The target is a DUF5678 domain-containing protein from Methanomicrobia. Its binding site covers a helical surface near the N-terminus, a nearby loop and the start of a strand. The binder is a 113-residue nanobody, numbered sequentially rather than by an antibody scheme. All structures and outcomes here are computed, not measured.

Target sequence: MEEKTELELRLDDKAFEEMREELTKKYPRKWVTIFRGKVISVGDTYDESARKARQEYGEKPMVTRQVVPKGEEKYWIV

Starting design: QVQLQESGGGLVQAGGSLRLSCAASGNIGGIIPMGWYRQAPGKEREFVAAISGFGITLYADSVKGRFTISRDNAKNTVYLQMNSLKPEDTAVYYCASLDTDYWGQGTQVTVSS

Backbone model:
């Protein structure tokens, strides 16, 4: 169960990385939430995006990331 | 409500290849992430490979470069192509959904040296 959740999050994190360039053009500096490999919400803040996703899909393993060029997120990787 | 059925296991010599299939039936609820796990005698079940609905993949280090996971969403089927098989790949292989609690029955893969 936890192993499956970790794998699902890793898949969606990888999906974000593969979409990053496209998303940066479409939603610059927005926050996106990814579930099952798809962007399912977009918000101006982390909380807005995450809450909208939880309202629609409940408490599921989801990835919420800011749409910025690679490298600008180094501060939050810690 | 969802049934997962593995097939394609068998006996093969080291260096050989097998292709496993996992057919999903029932109300699957969309394109969901799927995975392959394996369990050798006396060992814990371990992750082998995973695939998202859109073709993003992950692999365990022990199989990377030798195994390829893929899917055909029109057939609701996930595949595991296993090349360069080694005796240590001998296990029961299970198909599973990642964001739900569905497991297949397992298919035996035996690699003889």
């Amino acid at each position: 169960m936890e192993e499956k959740t970790e794998l699902e999050l890793r898949l969606d994190d990888k999906a974000f990385e593969e979409m990053r360039e496209e998303l940066t053009k479409k939603y610059p500096r927005k926050w996106v939430t990814i579930f099952r490999g798809k962007v399912i919400s977009v918000g101006d803040t982390y909380d807005e995006s995450a809450r909208k996703a939880r309202q629609e899909y409940g408490e599921k393993p989801m990835v919420t990331r800011q749409v910025v060029p690679k490298g600008e997120e180094k501060y939050w990787i810690v | 409500q969802v049934q997962l059925q593995e097939s394609g296991g068998g006996l093969v010599q080291a260096g050989g290849s097998l292709r496993l299939s996992c057919a999903a039936s029932g109300n699957i609820g969309g394109i969901i992430p799927m995975g392959w796990y394996r369990q050798a005698p006396g060992k814990e079940r371990e992750f082998v490979a995973a695939i998202s609905g859109f073709g993003i993949t992950l692999y365990a280090d022990s199989v990377k470069g030798r195994f390829t996971i893929s899917r055909d969403n029109a057939k609701n089927t996930v595949y595991l192509q296993m090349n360069s098989l080694k005796p240590e790949d001998t296990a029961v292989y299970y198909c599973a959904s990642l964001d739900t609690d569905y497991w297949g029955q397992g298919t035996q893969v035996t690699v003889s040296s």

Throughout, replaced residues belong to the binder and the residues they contact to the target.

## Trial 1

G29W/S52M/I56R/L58V alters Gly29, whose backbone hydrogen-bonds to Arg36; Ser52, which grazes Leu11; Ile56, which lies against Leu11, Lys14, Ala15 and Glu18; and Leu58, which covers Arg10 and Leu11. Following these replacements, predicted binding is greatly reduced. No reliable pose emerges, so the cause is unclear.

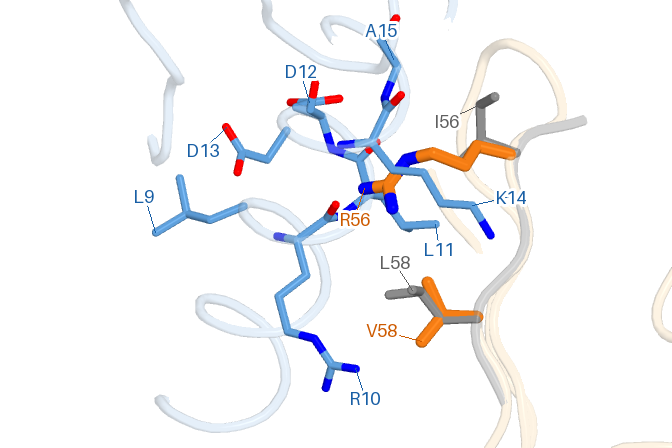
I56R/L58V on the earlier pose near target Arg10, Leu11 and Lys14, with old side chains gray, new ones orange and target residues blue. These views use one predicted model apiece and draw its polar contacts as dashes; the description keeps to bonds found in a majority of the models.

## Trial 2

In I32V/P33L/I56L/D99N, Ile32 originally touches Arg36, Pro33 touches Glu8, and Ile56 rests on the helix. Asp99 forms a salt bridge with Arg36 but sits against the like-charged Glu8. The variant is predicted to bind far worse. Its placement is uncertain, and no single replacement can be blamed.

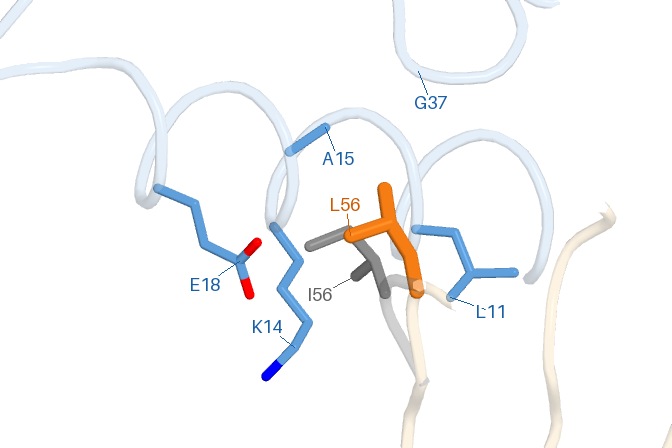
I56L with target Leu11, Lys14, Ala15 and Glu18.

## Trial 3

D99S removes the carboxylate between Glu8 and Arg36. The predicted call is essentially no effect on binding. Ser99 hydrogen-bonds to Glu8, while the salt bridge and binder Gly29's bond to Arg36 disappear. Relief of repulsion may offset the lost attraction.

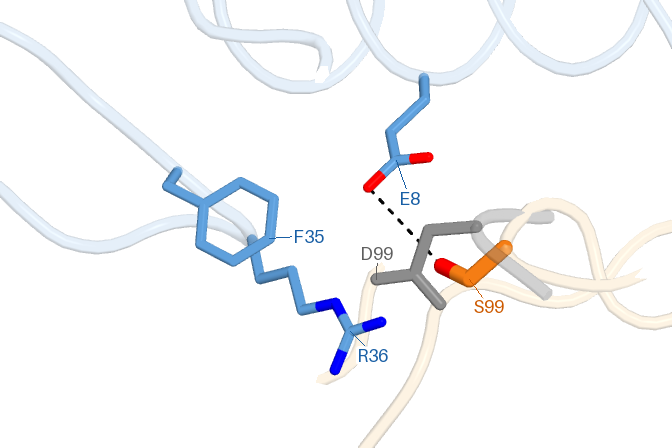
D99S with target Glu8 and Arg36.

## Trial 4

I56T replaces the CDR2 isoleucine lying against Leu11, Lys14, Ala15 and Glu18. According to the prediction, it makes the binder better at holding the target. Thr56 still packs against the first three and now hydrogen-bonds to Glu18. Threonine probably suits this partly polar patch by offering both a methyl and a hydroxyl. This becomes the best design so far.

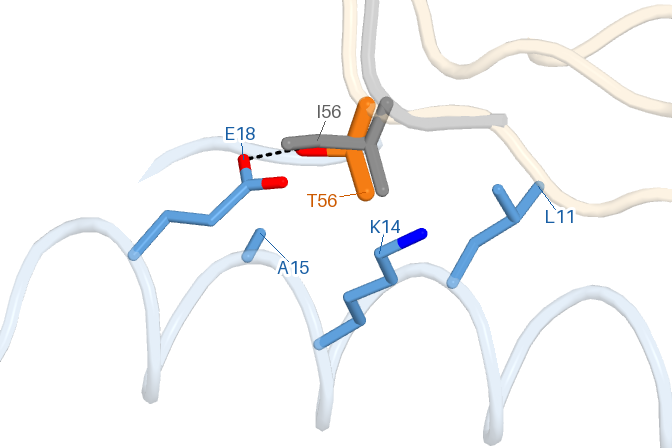
I56T with target Leu11, Lys14, Ala15 and Glu18.

## Trial 5

L98F enlarges a CDR3 leucine that only brushes Lys4, Leu7, Glu8 and Leu11. It leaves the design a weaker predicted binder. Phe98 packs against Lys4, Leu7 and Glu8, but binder Gly29 and Ile32 lose Arg36. The ring may gain local contact by shifting the neighbouring loops.

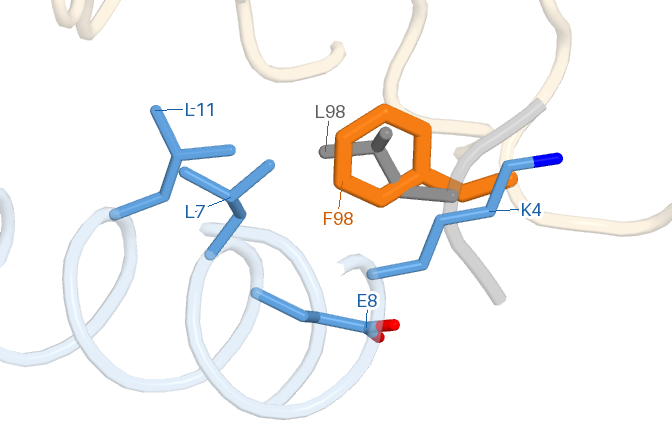
L98F with target Lys4, Leu7, Glu8 and Leu11.

## Trial 6

S52F/L58G/L98Y/D101L changes the lightly engaged Ser52 and Leu98, Leu58 over Arg10 and Leu11, and Asp101, which touches Met1 and pairs with Lys4. The variant shows a large loss in predicted affinity. No dependable complex forms in the model; stripping the side chain from position 58 is one plausible contributor.

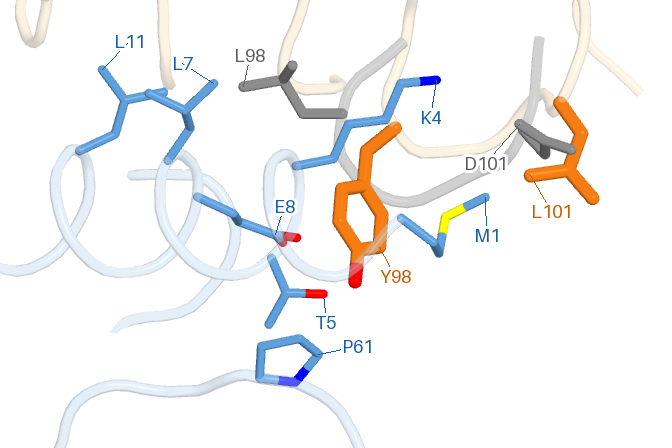
L98Y/D101L on the earlier pose near target Met1, Lys4 and Leu7.

## Trial 7

F54Y/T56G/S97G/D101T affects Phe54, against Gly37 and Lys38; Thr56, bonded to Glu18; Ser97, whose backbone bonds to Lys4; and Asp101, paired with Lys4. Following these replacements, modelled binding is sharply reduced. Tyr54 also reaches Arg36 and Gly97 keeps the backbone bond, but Gly56 merely grazes Leu11 and Thr101 loses the salt bridge. Losing the helix contacts at 56 is a likely factor.

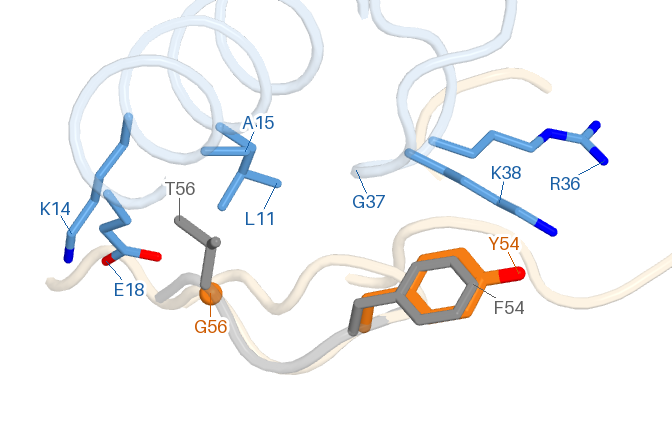
F54Y/T56G with target Leu11, Glu18, Gly37 and Lys38.

## Trial 8

L58S puts a small polar residue where leucine covers Arg10 and Leu11. The variant is predicted to bind far worse. Ser58 only skims Leu7, Leu11 and Lys14, and new packing of binder Ala50 and Leu98 against Leu7 does not compensate. This position apparently needs a substantial nonpolar side chain to cover Leu11 and the aliphatic stem of Arg10.

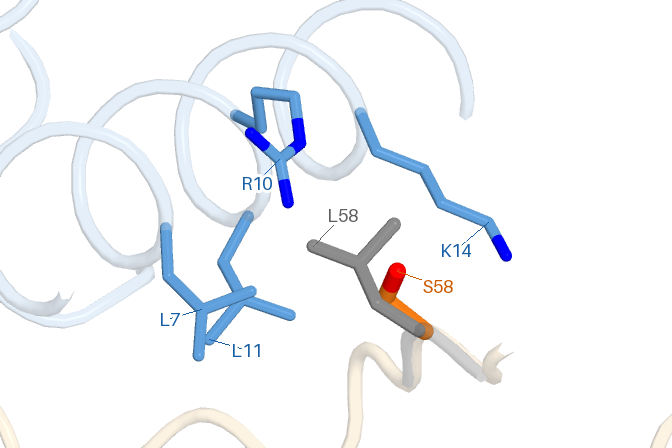
L58S with target Leu7, Arg10, Leu11 and Lys14.

## Trial 9

I31W/P33Y/S97T/D99N replaces Ile31, just touching Arg36; Pro33, against Glu8 and Arg36; Ser97, backbone-bonded to Lys4; and Asp99, paired with Arg36. The predicted call is much weaker binding. Tyr33 hydrogen-bonds to Asp12 and the Gly37 backbone, Asn99 bonds to Glu8, Thr97 keeps its bond, and Trp31 grazes Lys38. However, binder Gly29 and Ile32 lose Arg36. The aromatics may distort CDR1, outweighing the added bonds.

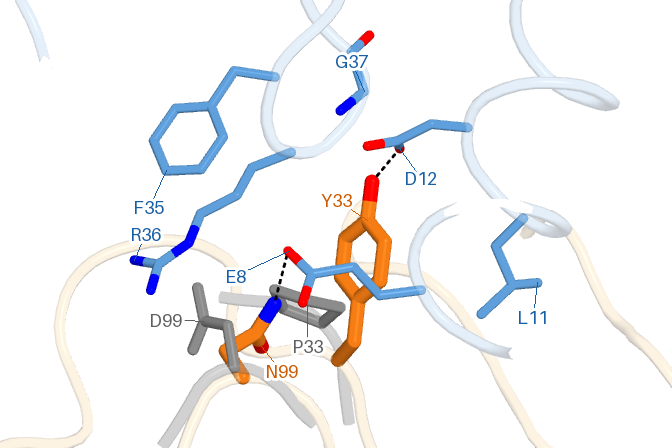
P33Y/D99N with target Glu8, Asp12, Arg36 and Gly37.

## Trial 10

P33L/A96P/L98D/Y102I changes Pro33, against Glu8 and Arg36, and three CDR3 residues that lightly touch Lys4. According to the prediction, the binder becomes far worse at holding the target. Leu33 meets Leu11 and Arg36, and Asp98 pairs with Arg36, but Pro96 and Ile102 make no lasting contact. Binder Ser97 also loses its bond to Lys4, suggesting that CDR3 has shifted.

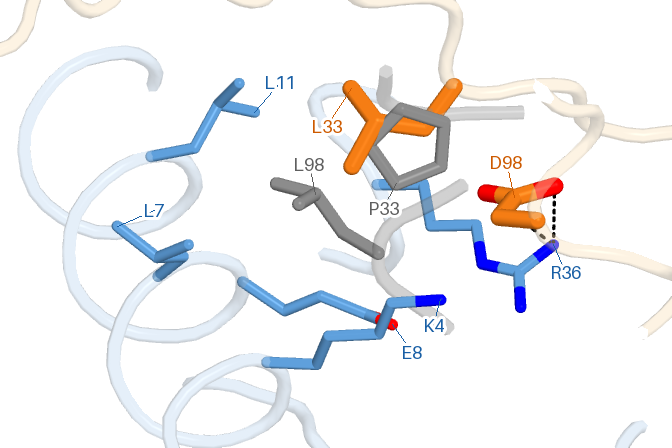
P33L/L98D with target Lys4, Glu8, Leu11 and Arg36.

## Trial 11

I31V/P33F/G53I/L98T alters Ile31 and Gly53, both grazing Arg36, along with Pro33 against Glu8 and Arg36, and Leu98 at the helix. It leaves the design a much weaker predicted binder. The pose is unresolved, though added bulk at 33 and 53 could crowd Arg36.

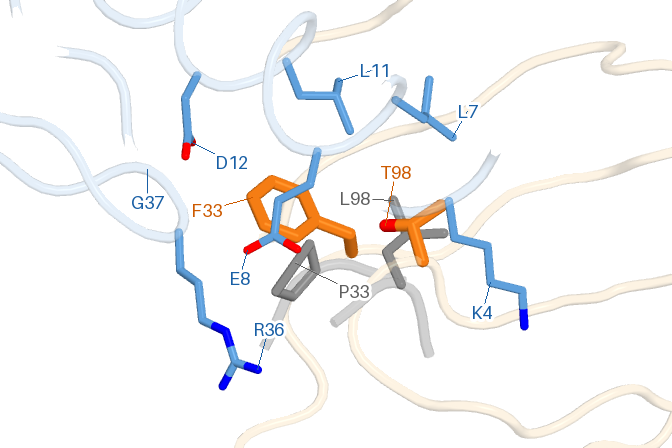
P33F/L98T with target Leu7, Glu8, Leu11 and Arg36.

## Trial 12

I31R/A50F/T100V/D101F replaces Ile31 near Arg36, Ala50 against Leu11, and Thr100 and Asp101, which hold Lys4 by a backbone bond and a salt bridge. The variant shows a steep loss in predicted affinity. It has no trustworthy pose; charge repulsion at Arg36 and crowding at Leu11 are both possible.

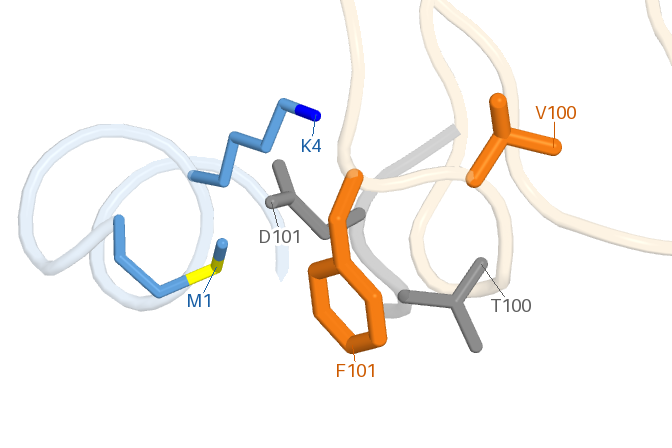
T100V/D101F on the earlier pose near target Met1 and Lys4.

## Trial 13

P33T/F54H/D99N/Y102D changes Pro33 and Asp99, both contacting Arg36, Phe54 against Gly37 and Lys38, and Tyr102 near Lys4. Following these replacements, computed binding is greatly reduced. The model settles on no clear arrangement, leaving the loss unexplained.

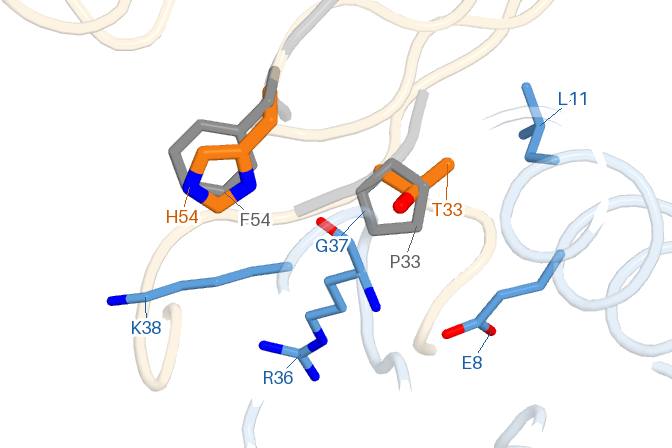
P33T/F54H with target Glu8, Arg36, Gly37 and Lys38.

## Trial 14

F54V shrinks the side chain resting on Gly37 and Lys38. The variant is predicted to bind worse. Val54 retains both partners, while binder Thr56 loses Ala15. In this background, valine may cover the patch less fully, although the contacts explain little.

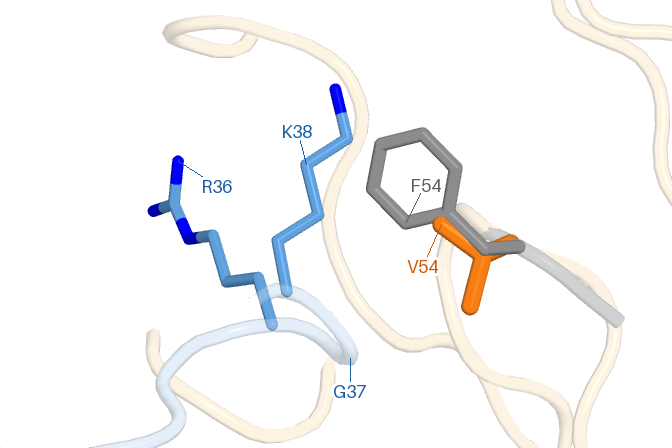
F54V with target Arg36, Gly37 and Lys38.

## Trial 15

D99S again removes the charge between Glu8 and Arg36, now with binder Thr56 present. The predicted call is little or no change. Ser99 bonds to Glu8, and target Lys4 trades its salt bridge with binder Asp101 for contacts with binder Leu98 and the Tyr102 backbone. These exchanges seem to balance.

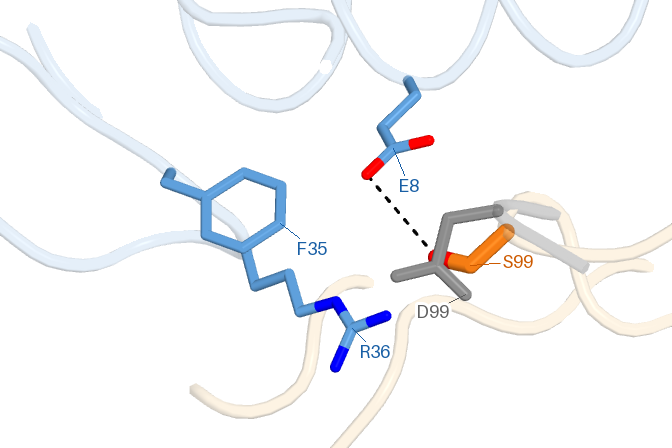
D99S with target Glu8 and Arg36.

## Trial 16

G29D/I31T/F54V/T100S alters Gly29, backbone-bonded to Arg36; Ile31, grazing Arg36; Phe54, against Gly37 and Lys38; and Thr100, backbone-bonded to Lys4. According to the prediction, the binder becomes better at holding the target. Thr31 now hydrogen-bonds to Arg36, which Asp29 only brushes and binder Ile32 releases. Val54 and Ser100 preserve the earlier contacts. Elsewhere in the binder, Leu98 settles against Lys4 and Leu7, the Tyr102 backbone bonds to Lys4, and Asp99 no longer sits close to Glu8.

Because F54V alone is unfavorable, the gain presumably comes from the other replacements or their combination; none can be credited individually. All four are carried forward in the best design so far.

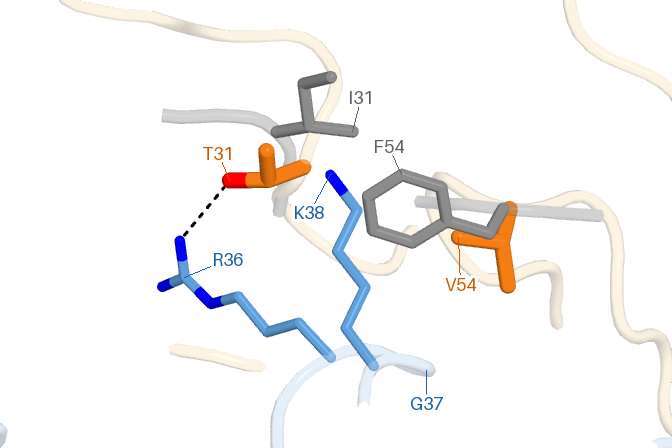
I31T/F54V with target Arg36, Gly37 and Lys38.

## Trial 17

P33G/L58H/L98R/D99S replaces Pro33 against Glu8 and Arg36, Leu58 over Arg10 and Leu11, Leu98 against Lys4 and Leu7, and Asp99, paired with Arg36. It leaves the design a far weaker predicted binder. No convincing pose remains, perhaps because three nonpolar contact residues go at once.

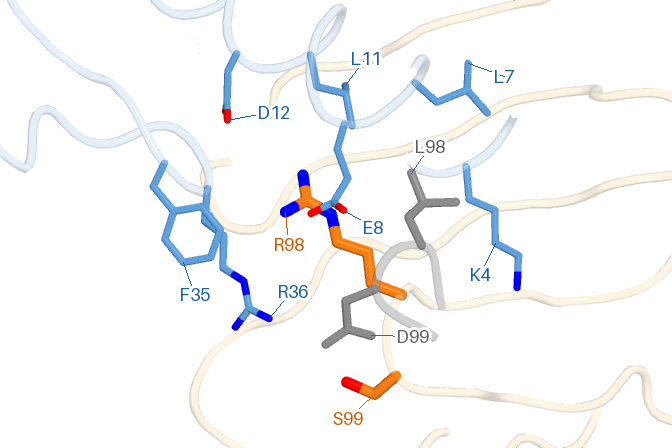
L98R/D99S on the earlier pose near target Lys4, Leu7, Glu8 and Arg36.

## Trial 18

A50Q/I51V/V54L/S100L changes Ala50 and Ile51, both skimming Leu11, Val54 against Gly37 and Lys38, and Ser100, backbone-bonded to Lys4. The variant shows a large loss in predicted affinity. Its position is too uncertain to identify a cause.

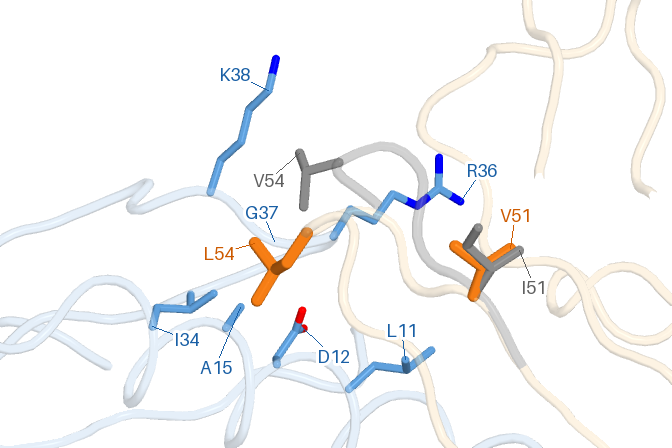
I51V/V54L on the earlier pose near target Leu11, Gly37 and Lys38.

## Trial 19

D99S removes an aspartate that now pairs with Arg36 without crowding Glu8. Following this replacement, predicted binding is essentially unaltered. Ser99 makes only slight contact with either residue, suggesting that the salt bridge contributes little. Asp99 is retained.

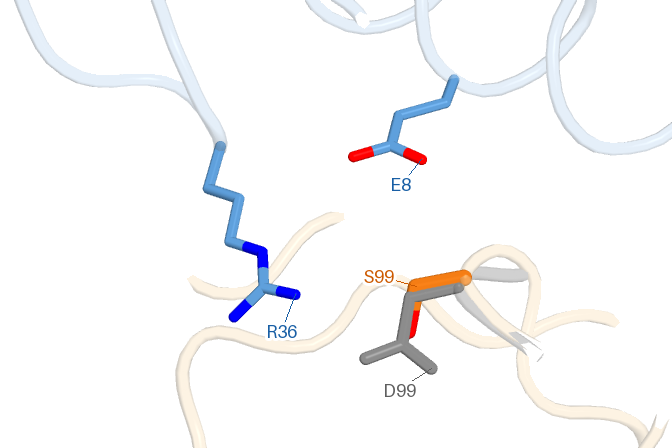
D99S with target Glu8 and Arg36.

## The best design and the target's preferences

The best design overall is that of trial 16, carrying G29D/I31T/F54V/I56T/T100S. It is predicted to bind far better than the starting design, with a confidently modelled interface.

Final design: QVQLQESGGGLVQAGGSLRLSCAASGNIDGTIPMGWYRQAPGKEREFVAAISGVGTTLYADSVKGRFTISRDNAKNTVYLQMNSLKPEDTAVYYCASLDSDYWGQGTQVTVSS

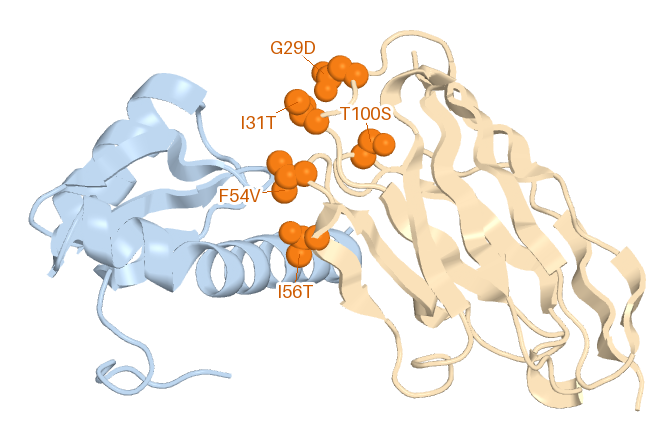
The final complex, with the target pale blue, the binder pale orange and side chains that differ from the start as orange spheres.

The predictions favor nonpolar cover for the target's helix, edged with hydrogen bonds. The clearest preferences are binder Leu58 over target Arg10 and Leu11, and a small hydroxyl-bearing residue, Thr56, reaching target Glu18. Binder Phe47 and Leu98 cover target Leu7, with leucine preferred to phenylalanine at 98.

Target Lys4 is held by the backbone of binder residues 97, 100 and 102 and by binder Trp103, so CDR3 shape probably matters more there than side-chain chemistry. At target Arg36, the favored design offers a polar Thr31 and a compact Pro33, while position 99 accepts aspartate or serine. Binder position 54 supplies nonpolar contact with target Gly37 and Lys38, though valine is favored only alongside other replacements.

The predictions argue against a small polar residue at 58 and extra bulk at 98. Every variant replacing Pro33 also fares far worse, although that change is never isolated. Added contacts alone are a poor guide, since several variants gain them while their predicted binding falls.